# Fitting a nanobody to bacterial ribosomal protein uL24

This site on uL24, a protein of the large ribosomal subunit in bacteria, mixes two kinds of chemistry. Isoleucines and a methionine offer a greasy surface, next to glycines and alanines that leave the backbone accessible, while lysines and an arginine put positive charge close by. A binder has to cover the nonpolar part without stranding polar groups away from water or a partner.

The target: MSVARIKKNDMVIAIAGDNAGKTGKVLRVLPKKGKAVVQGLNMVKKAIRRSQAAPDGGFADREAPIDLSNLMPYDPDTKKGVRIRRVQEGDKTVRKSKASGKNLD

The starting nanobody: QVQLVESGGGLVQAGGSLRLSCAASGATSDLLMMTWFRQAPGKEREFVAAVVLDIGPTTYLPSVKGRFTISRDNAKNTVYLQMSSLKPEDTAVYYCGGIAPVPSPGPPPQKYWGQGTQVTVSS

Here is the predicted structure of the unmutated complex.
Amino acid sequence: MSVARIKKNDMVIAIAGDNAGKTGKVLRVLPKKGKAVVQGLNMVKKAIRRSQAAPDGGFADREAPIDLSNLMPYDPDTKKGVRIRRVQEGDKTVRKSKASGKNLD
Amino acid sequence: QVQLVESGGGLVQAGGSLRLSCAASGATSDLLMMTWFRQAPGKEREFVAAVVLDIGPTTYLPSVKGRFTISRDNAKNTVYLQMSSLKPEDTAVYYCGGIAPVPSPGPPPQKYWGQGTQVTVSS
């Protein structure tokens, strides 16, 4: 199995859809659905169950999953989207930026 | 700051073509991405197409893919939207957008918008 293009904790930029241009950290990846949850992107309101902290329930903003095809890895140092290449280092495959050679892992 | 000026809109019959232009000026070296959005009367602004500057990927709203092509001319800091096989539902004000990078995950990216250019597709 090849190393995933986008992983939890990566910085990404949205390159399609209504979130195009927004950046954020990947909170989790949903590989079977081909989606990721990205901090601050694709915000929706979700109903909150009643509890002691929220006795009347209500709504909270949550990140909904966004298609991985709408996302690109983002290098916050160069402030650019990056293409990756996969490099074998010992018995592990790591991801590197094509342009800078910087490890993403 | 970045200034964006759209042009090329107009009235066209269904099945026709138009080419929109977006000229960028000012601090354009900060731009990461240029986009087209559109807004029809009574509707929310809708993503149409984007190009990531430098490395080049382009993306499209599914309903326009195959009919619209976004491209750029780096020498002139200009992005184009070639529209073909136009339909009445493509009628909207088309806005050029520019995206400058911002520290993440902090504030949203800095977005720049043009004034818009009207596209009207008659049936």
């Amino acid at each position: 199995m090849s190393v995933a293009r986008i992983k939890k904790n990566d910085m990404v930029i949205a390159i399609a859809g209504d979130n195009a241009g927004k950046t954020g950290k990947v909170l989790r990846v949903l590989p079977k659905k081909g989606k990721a949850v990205v901090q601050g992107l694709n915000m929706v309101k979700k109903a909150i169950r009643r509890s002691q902290a929220a006795p009347d329930g209500g709504f909270a903003d949550r990140e909904a999953p966004i298609d991985l095809s709408n996302l690109m890895p983002y290098d916050p140092d160069t402030k650019k989207g990056v293409r990756i290449r996969r490099v074998q280092e010992g018995d592990k495959t790591v991801r590197k930026s094509k342009a800078s050679g910087k490890n993403l892992d | 700051q970045v200034q964006l000026v759209e042009s090329g809109g107009g009235l066209v019959q269904a099945g026709g073509s138009l080419r929109l232009s977006c000229a960028a000026s000012g601090a354009t070296s900060d731009l990461l991405m240029m986009t087209w959005f559109r807004q029809a009367p009574g509707k929310e602004r809708e993503f149409v197409a984007a190009v990531v500057l430098d490395i080049g990927p382009t993306t499209y709203l599914p309903s326009v893919k195959g009919r619209f092509t976004i491209s750029r001319d780096n020498a002139k800091n200009t992005v184009y939207l070639q529209m073909s096989s136009l339909k009445p539902e493509d009628t909207a004000v088309y806005y050029c957008g520019g995206i400058a990078p911002v520290p993440s995950p902090g504030p949203p990216p800095q977005k720049y918008w043009g004034q818009g250019t009207q596209v009207t597709v008659s049936s």

Numbering runs sequentially along each chain, not by an antibody scheme. Structures and outcomes all come from computer prediction, and the score that compares interfaces is no laboratory measurement.

At the start, binder L32 and M33 in CDR1 lie against target I13. In CDR2, binder V52 and T59 meet target I15, and binder D54 forms a salt bridge with target K80. CDR3 reaches target G21, K22 and K79. Each round makes one or two swaps in the working design, the best so far, and is compared with it.

## The loops facing target I13 and R83

Round 1 pairs I55->T/V102->P, and the result is superior by the score. In CDR2, I55 lay across target M72, G81, V82 and R83. The smaller, more polar threonine keeps M72 and R83 and adds a backbone hydrogen bond to R83. In CDR3, V102 had no lasting contact, and proline only grazes target K79, though its ring may stiffen the loop. Neither swap can take the credit alone, and both enter the working design.

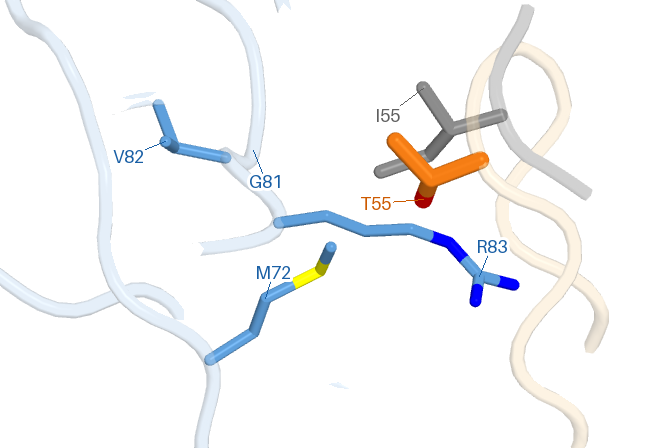
I55->T beside target M72, G81, V82 and R83, with the old side chain gray, the new one orange and target residues blue. These views use one predicted model apiece and draw its polar contacts as dashes; the text follows the consensus of the predictions, so the two can differ.

Round 2, L32->D/I99->D, scores far below the working design. Binder L32 rested against target K80, and I99 in CDR3 covered target A20 and G21. With the aspartates, the model finds no pose it can trust, so there are no new contacts to read. Burying a carboxylate is costly, which may outweigh any attraction to the nearby lysines.

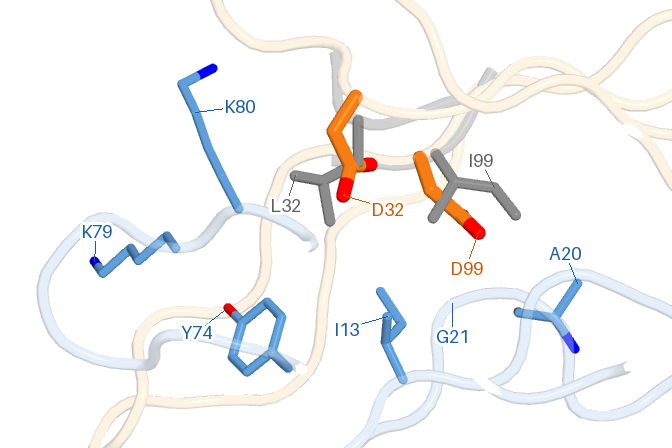
L32->D/I99->D laid onto the earlier design's pose, with target I13, A20, G21, Y74, K79 and K80.

With L32->F in round 3, the modelled interaction gets stronger. Leucine reached only target K80 in the working design, whereas the phenyl ring spans I13, Y74, K80 and G81. CDR3 changes too. Binder P103 gives up a backbone hydrogen bond to target K79, but binder P102 gains contact with target I13 and T23 and a backbone hydrogen bond to Y74. A broad nonpolar ring seems to fill this spot and help seat the neighbouring loop. F32 joins the working design.

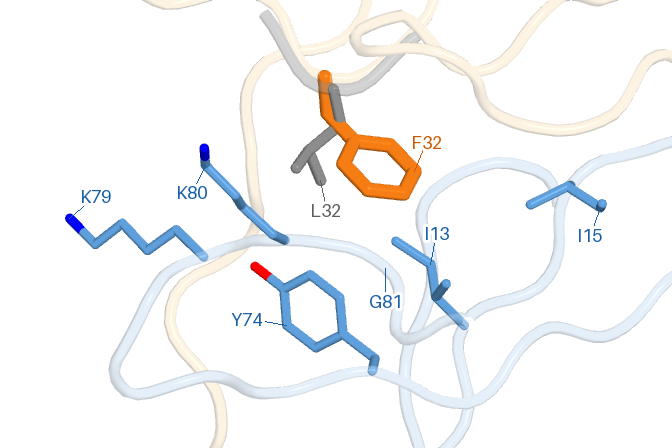
L32->F among target I13, I15, Y74, K79, K80 and G81.

Round 4 tries F32->Y, which is far inferior by the score. Tyrosine keeps target I13 and K80 but loses Y74 and G81, and binder P102 loses its hold on target I13, T23 and Y74. The only chemical difference is a hydroxyl, so the site probably lacks room or a partner for it. F32 stays.

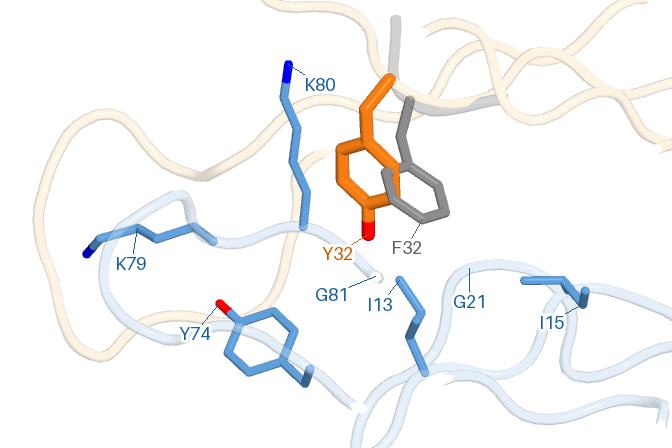
F32->Y with target I13, I15, G21, Y74, K79, K80 and G81.

## The nonpolar patch and target K80

In round 5, V52->I makes the modelled interaction much weaker. This CDR2 valine touches both target I15 and M72, while isoleucine touches only I15. Binder P57 also leaves target M72, and binder P109 leaves target G21. One extra carbon thus yields less contact, suggesting a close fit in which added bulk displaces the neighbours.

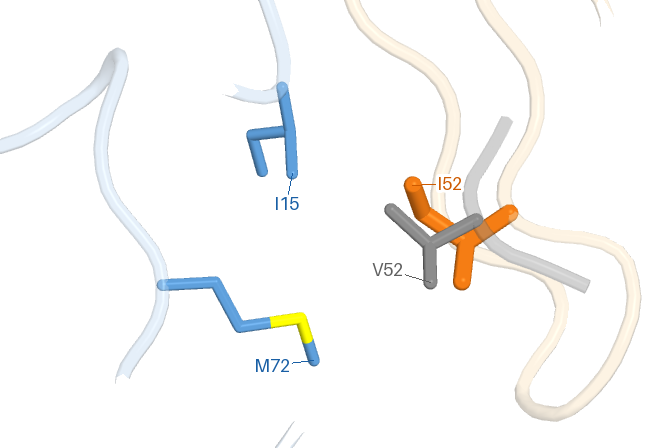
V52->I next to target I15 and M72.

Round 6 combines F32->L/S104->Y and scores below the working design. Leucine holds target I13 and K80 without reaching Y74 or G81. In CDR3, S104 hydrogen-bonded to target T23 and lay against P76, but tyrosine merely brushes target K79. Binder P102 loses contacts as well. Round 3 suggests that the leucine accounts for some of the drop, leaving the tyrosine's share unknown.

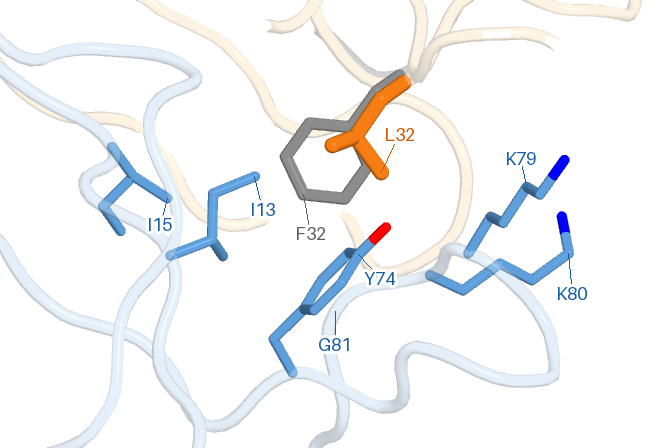
F32->L with target I13, I15, Y74, K79, K80 and G81.

D54->Y, in round 7, is much inferior by the score. The salt bridge to target K80 gives way to plain contact between ring and lysine. Further off, binder P102 slips from target I13 and T23, and binder S104 loses its hydrogen bond to T23. Lying along a lysine appears to be a poor substitute for pairing with its charge.

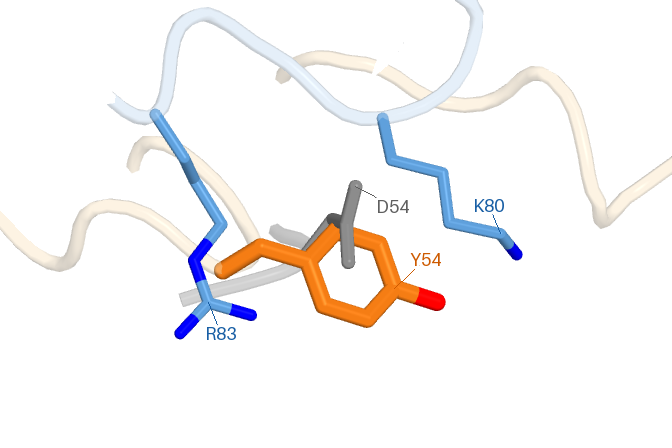
D54->Y near target K80 and R83.

Round 8 brings F32->M/P109->Y, and the modelled interaction weakens sharply. Of the ring's target partners, the slim, flexible methionine retains only I13. At the far end of CDR3, tyrosine keeps the proline's contact with target G21 and adds K22, but binder I99 and P102 both lose contacts. Either swap could be responsible, since one removes a flat ring and the other a backbone constraint.

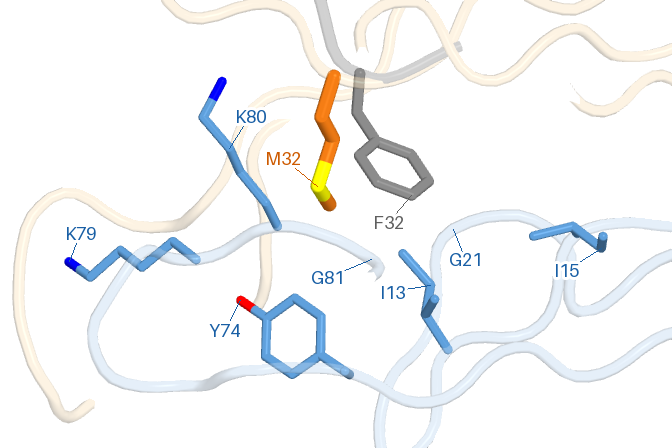
F32->M with target I13, I15, G21, Y74, K79, K80 and G81.

V52->M scores below the working design in round 9. Methionine touches target I15 and M72 just as valine does, and binder M33 and framework F47 even gain contacts. However, binder F32 loses target Y74 and G81, and binder I99 loses target A20. The longer side chain may keep its own partners by shifting the rest of the nanobody.

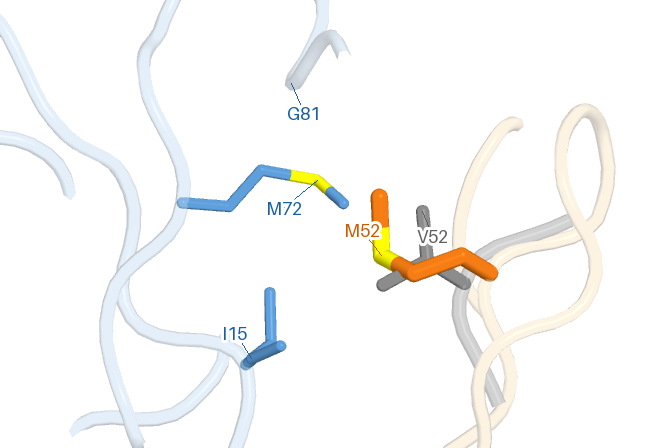
V52->M beside target I15, M72 and G81.

Round 10 tests D54->H, which scores far below the working design and yields no reliable pose. Histidine is mostly uncharged at neutral pH and cannot reproduce the salt bridge to target K80. Together with the tyrosine result, this points to the negative charge as what matters here.

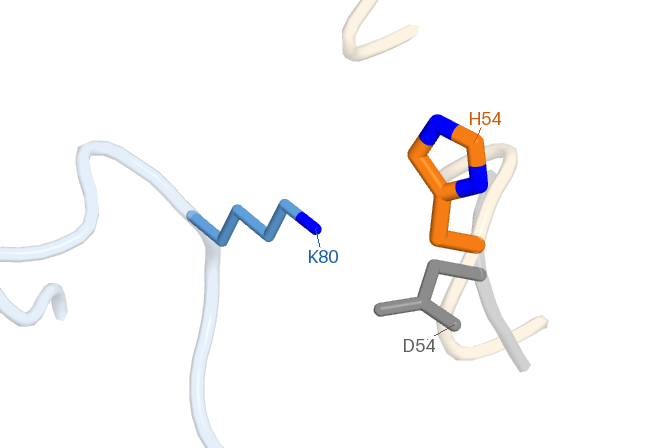
D54->H with target K80.

## The CDR contacts around target I15 and G21

The round 11 pair, P57->I/S104->I, is inferior by the score. P57 in CDR2 touches target I15 and M72, and isoleucine keeps only M72. At binder position 104, isoleucine has no hydroxyl to offer target T23 and makes no persistent contact. Binder P102 again comes away from target I13, T23 and Y74. Both swaps give something up, so the cost cannot be divided between them.

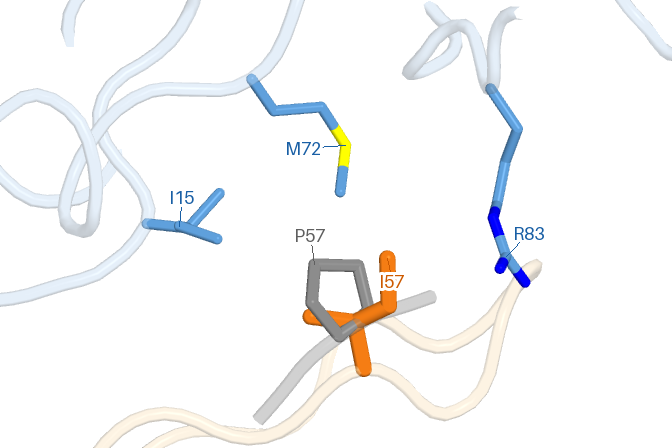
P57->I near target I15, M72 and R83.

For T55->E/I99->V in round 12, the modelled interaction gets weaker. Glutamate preserves the backbone hydrogen bond to target R83 but forms no salt bridge, despite the opposite charges. Valine, a carbon shorter than isoleucine, still meets target G21 but misses A20. Binder P101 picks up target Y74 while P102 loses contacts. The shorter reach at 99 is a plausible cause, though it is not tested alone.

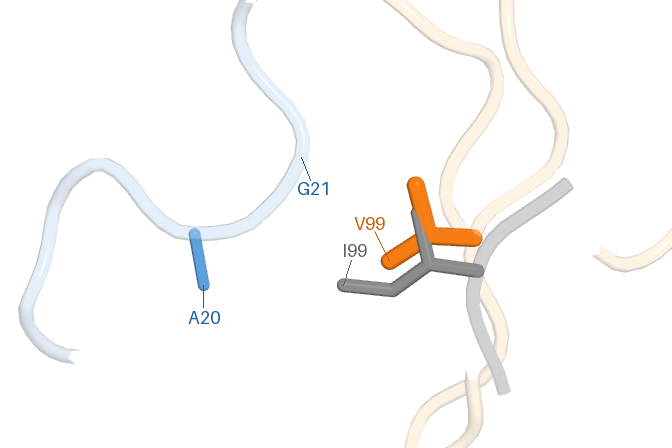
I99->V facing target A20 and G21.

Round 13 makes the swap M33->L and scores below the working design. Both side chains touch target I15 and A20, so the direct contacts do not explain the result. Elsewhere the picture is mixed: binder P101 trades target K79 for Y74 and binder P109 gains target K22, while binder P57 loses target M72 and binder P102 loses target I13. Unbranched methionine may simply fit more easily.

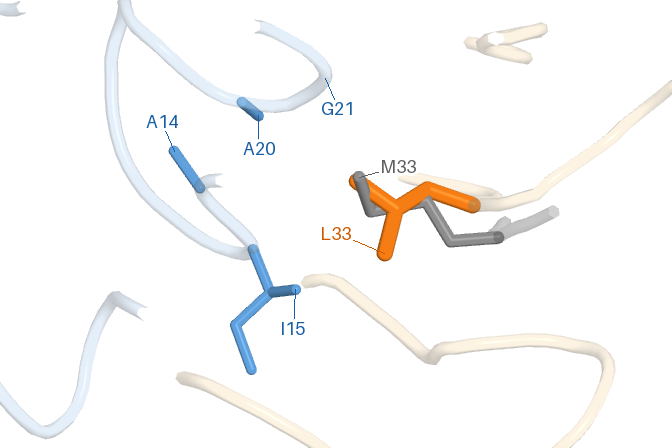
M33->L with target A14, I15, A20 and G21.

In round 14, P57->T/I99->L proves far inferior by the score. Threonine, like isoleucine before it at 57, holds target M72 and lets go of I15. Leucine, like valine at 99, holds target G21 and lets go of A20. Binder S104 also parts from target P76. Leucine and isoleucine are isomers, so shape may matter as much as size at 99, although the lost proline could equally explain the drop.

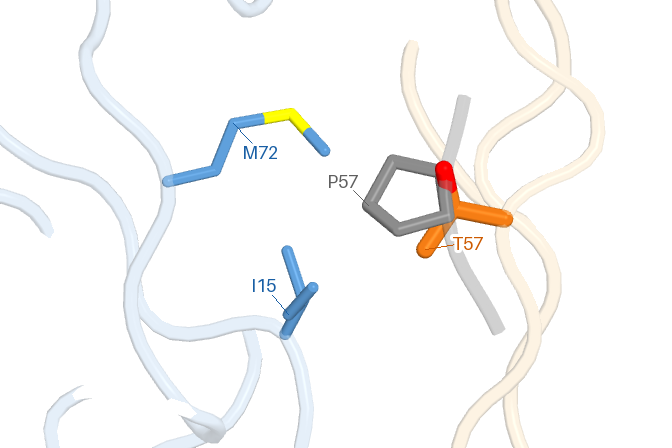
P57->T next to target I15 and M72.

With F32->H in round 15, the modelled interaction becomes much weaker. Histidine stays against target K80 and forms a hydrogen bond to the backbone of G81, but it abandons I13 and Y74. Binder P102 loses contact with those same target residues, and binder S104 loses its hydrogen bond to target T23. A new polar bond from a smaller ring apparently cannot repay the lost nonpolar contact.

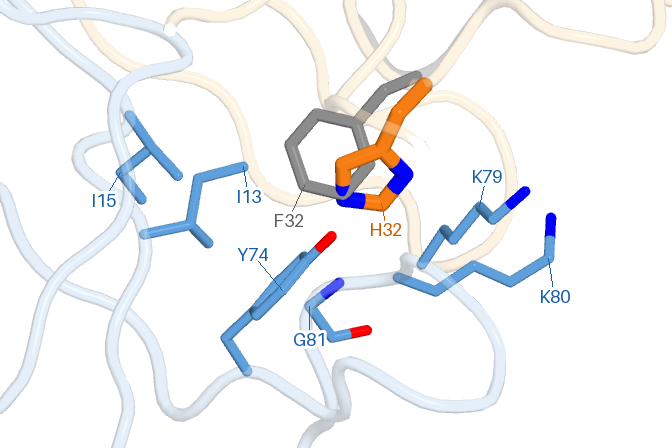
F32->H among target I13, I15, Y74, K79, K80 and G81.

## From the rim at target P76 to I15

Round 16, D54->Y/S104->R, scores well below the working design. This time tyrosine makes no stable contact in place of the salt bridge to target K80. Arginine forfeits the serine's hydrogen bond to target T23 and only skims P76, and binder P102 leaves target I13 and Y74. D54->Y causes a large drop by itself in round 7, so little can be concluded about the arginine.

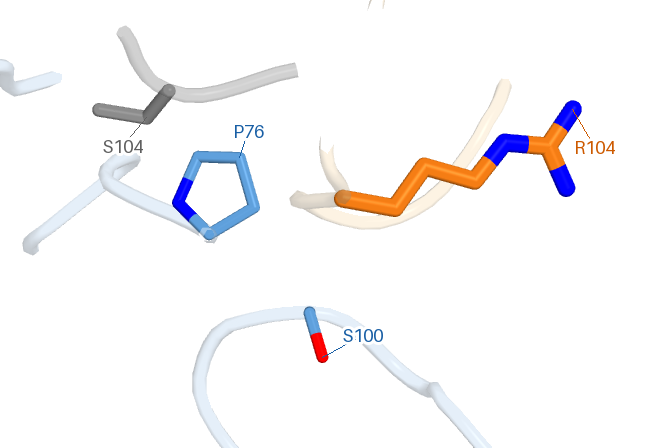
S104->R with target P76 and S100, the old binder laid onto the new pose.

F32->Y/T55->A follows in round 17, and the modelled interaction is much weaker. Tyrosine retains only target I13. Alanine lacks the backbone hydrogen bond to target R83 and makes just a glancing contact there, and binder P102 loses the same contacts as in round 4. That round shows the tyrosine is enough for a large loss, which leaves the alanine's effect uncertain.

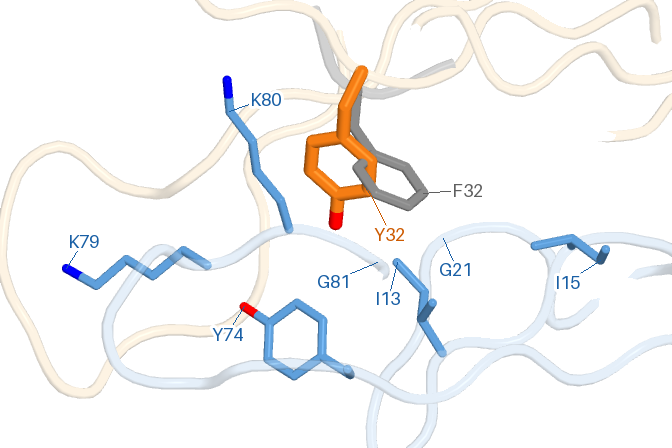
F32->Y with target I13, I15, G21, Y74, K79, K80 and G81.

V52->T, in round 18, is inferior by the score. Threonine has nearly the shape of valine, with a hydroxyl replacing a methyl, and it keeps target I15 but loses M72. Binder F32 and P109 gain a little contact, while binder P102 leaves target I13, T23 and Y74. Read with the isoleucine and methionine results, this suggests that 52 needs to be both compact and nonpolar.

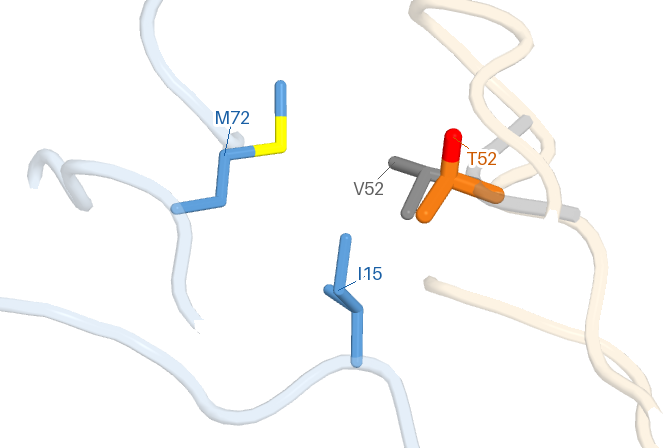
V52->T beside target I15 and M72.

Round 19 makes the swap A50->L in CDR2 and scores far below the working design. Alanine only just reaches target I15, and leucine makes fuller contact with it. Yet binder P102 loses target I13 and Y74, including the backbone hydrogen bond. The larger side chain probably acts as a wedge, improving one contact at the expense of the overall fit.

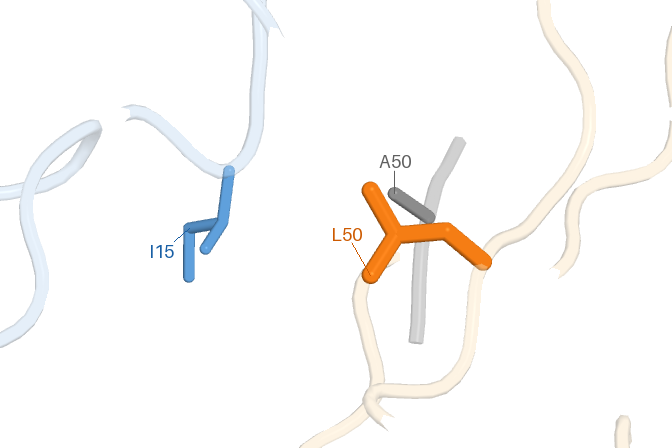
A50->L facing target I15.

## What this target wants

The best design carries I55->T/V102->P from round 1 and L32->F from round 3. It scores above the starting nanobody, and its predicted interface is of moderate confidence.

Its sequence: QVQLVESGGGLVQAGGSLRLSCAASGATSDLFMMTWFRQAPGKEREFVAAVVLDTGPTTYLPSVKGRFTISRDNAKNTVYLQMSSLKPEDTAVYYCGGIAPPPSPGPPPQKYWGQGTQVTVSS

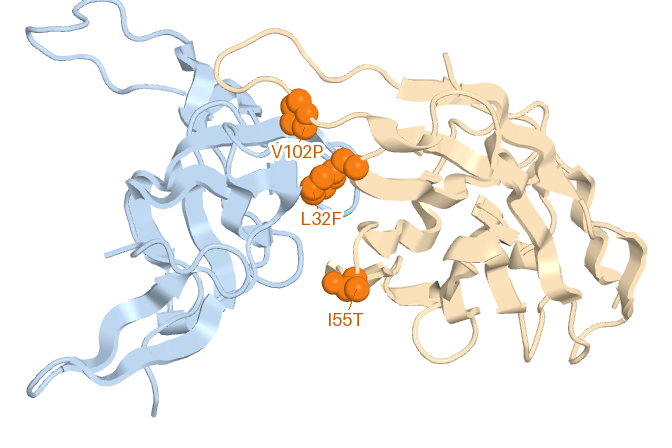
The whole final complex, with the target pale blue, the binder pale orange and the side chains that differ from the start as orange spheres.

The predictions favor a closely fitted nonpolar centre with specific polar contacts around it. The clearest evidence comes from single swaps. Binder position 32 does best with phenylalanine, whose ring spans target I13, Y74, K80 and G81, and position 54 with aspartate, which pairs with target K80. Around target I15, the preferred binder residues are a compact valine at 52, a flexible methionine at 33 and a small alanine at 50.

Other preferences rest on paired swaps and are less certain. They are binder T55 at target R83, binder P57 over target I15 and M72, and binder I99 over target A20 and G21. Binder P102 lies against target I13, T23 and Y74, and binder S104 hydrogen-bonds to target T23. Binder F47 and T59, which meet the target's I15 to G17 stretch, remain untested.

The predictions argue against polar rings at binder position 32, extra bulk at 50 or 52, a hydroxyl at 52, loss of the charge at 54, and aspartates at 32 and 99 together. Many lower-scoring variants loosen binder P102 even when the swap lies in another loop, so this target favors side chains that fit their own spot while leaving the rest of the modelled interface in place.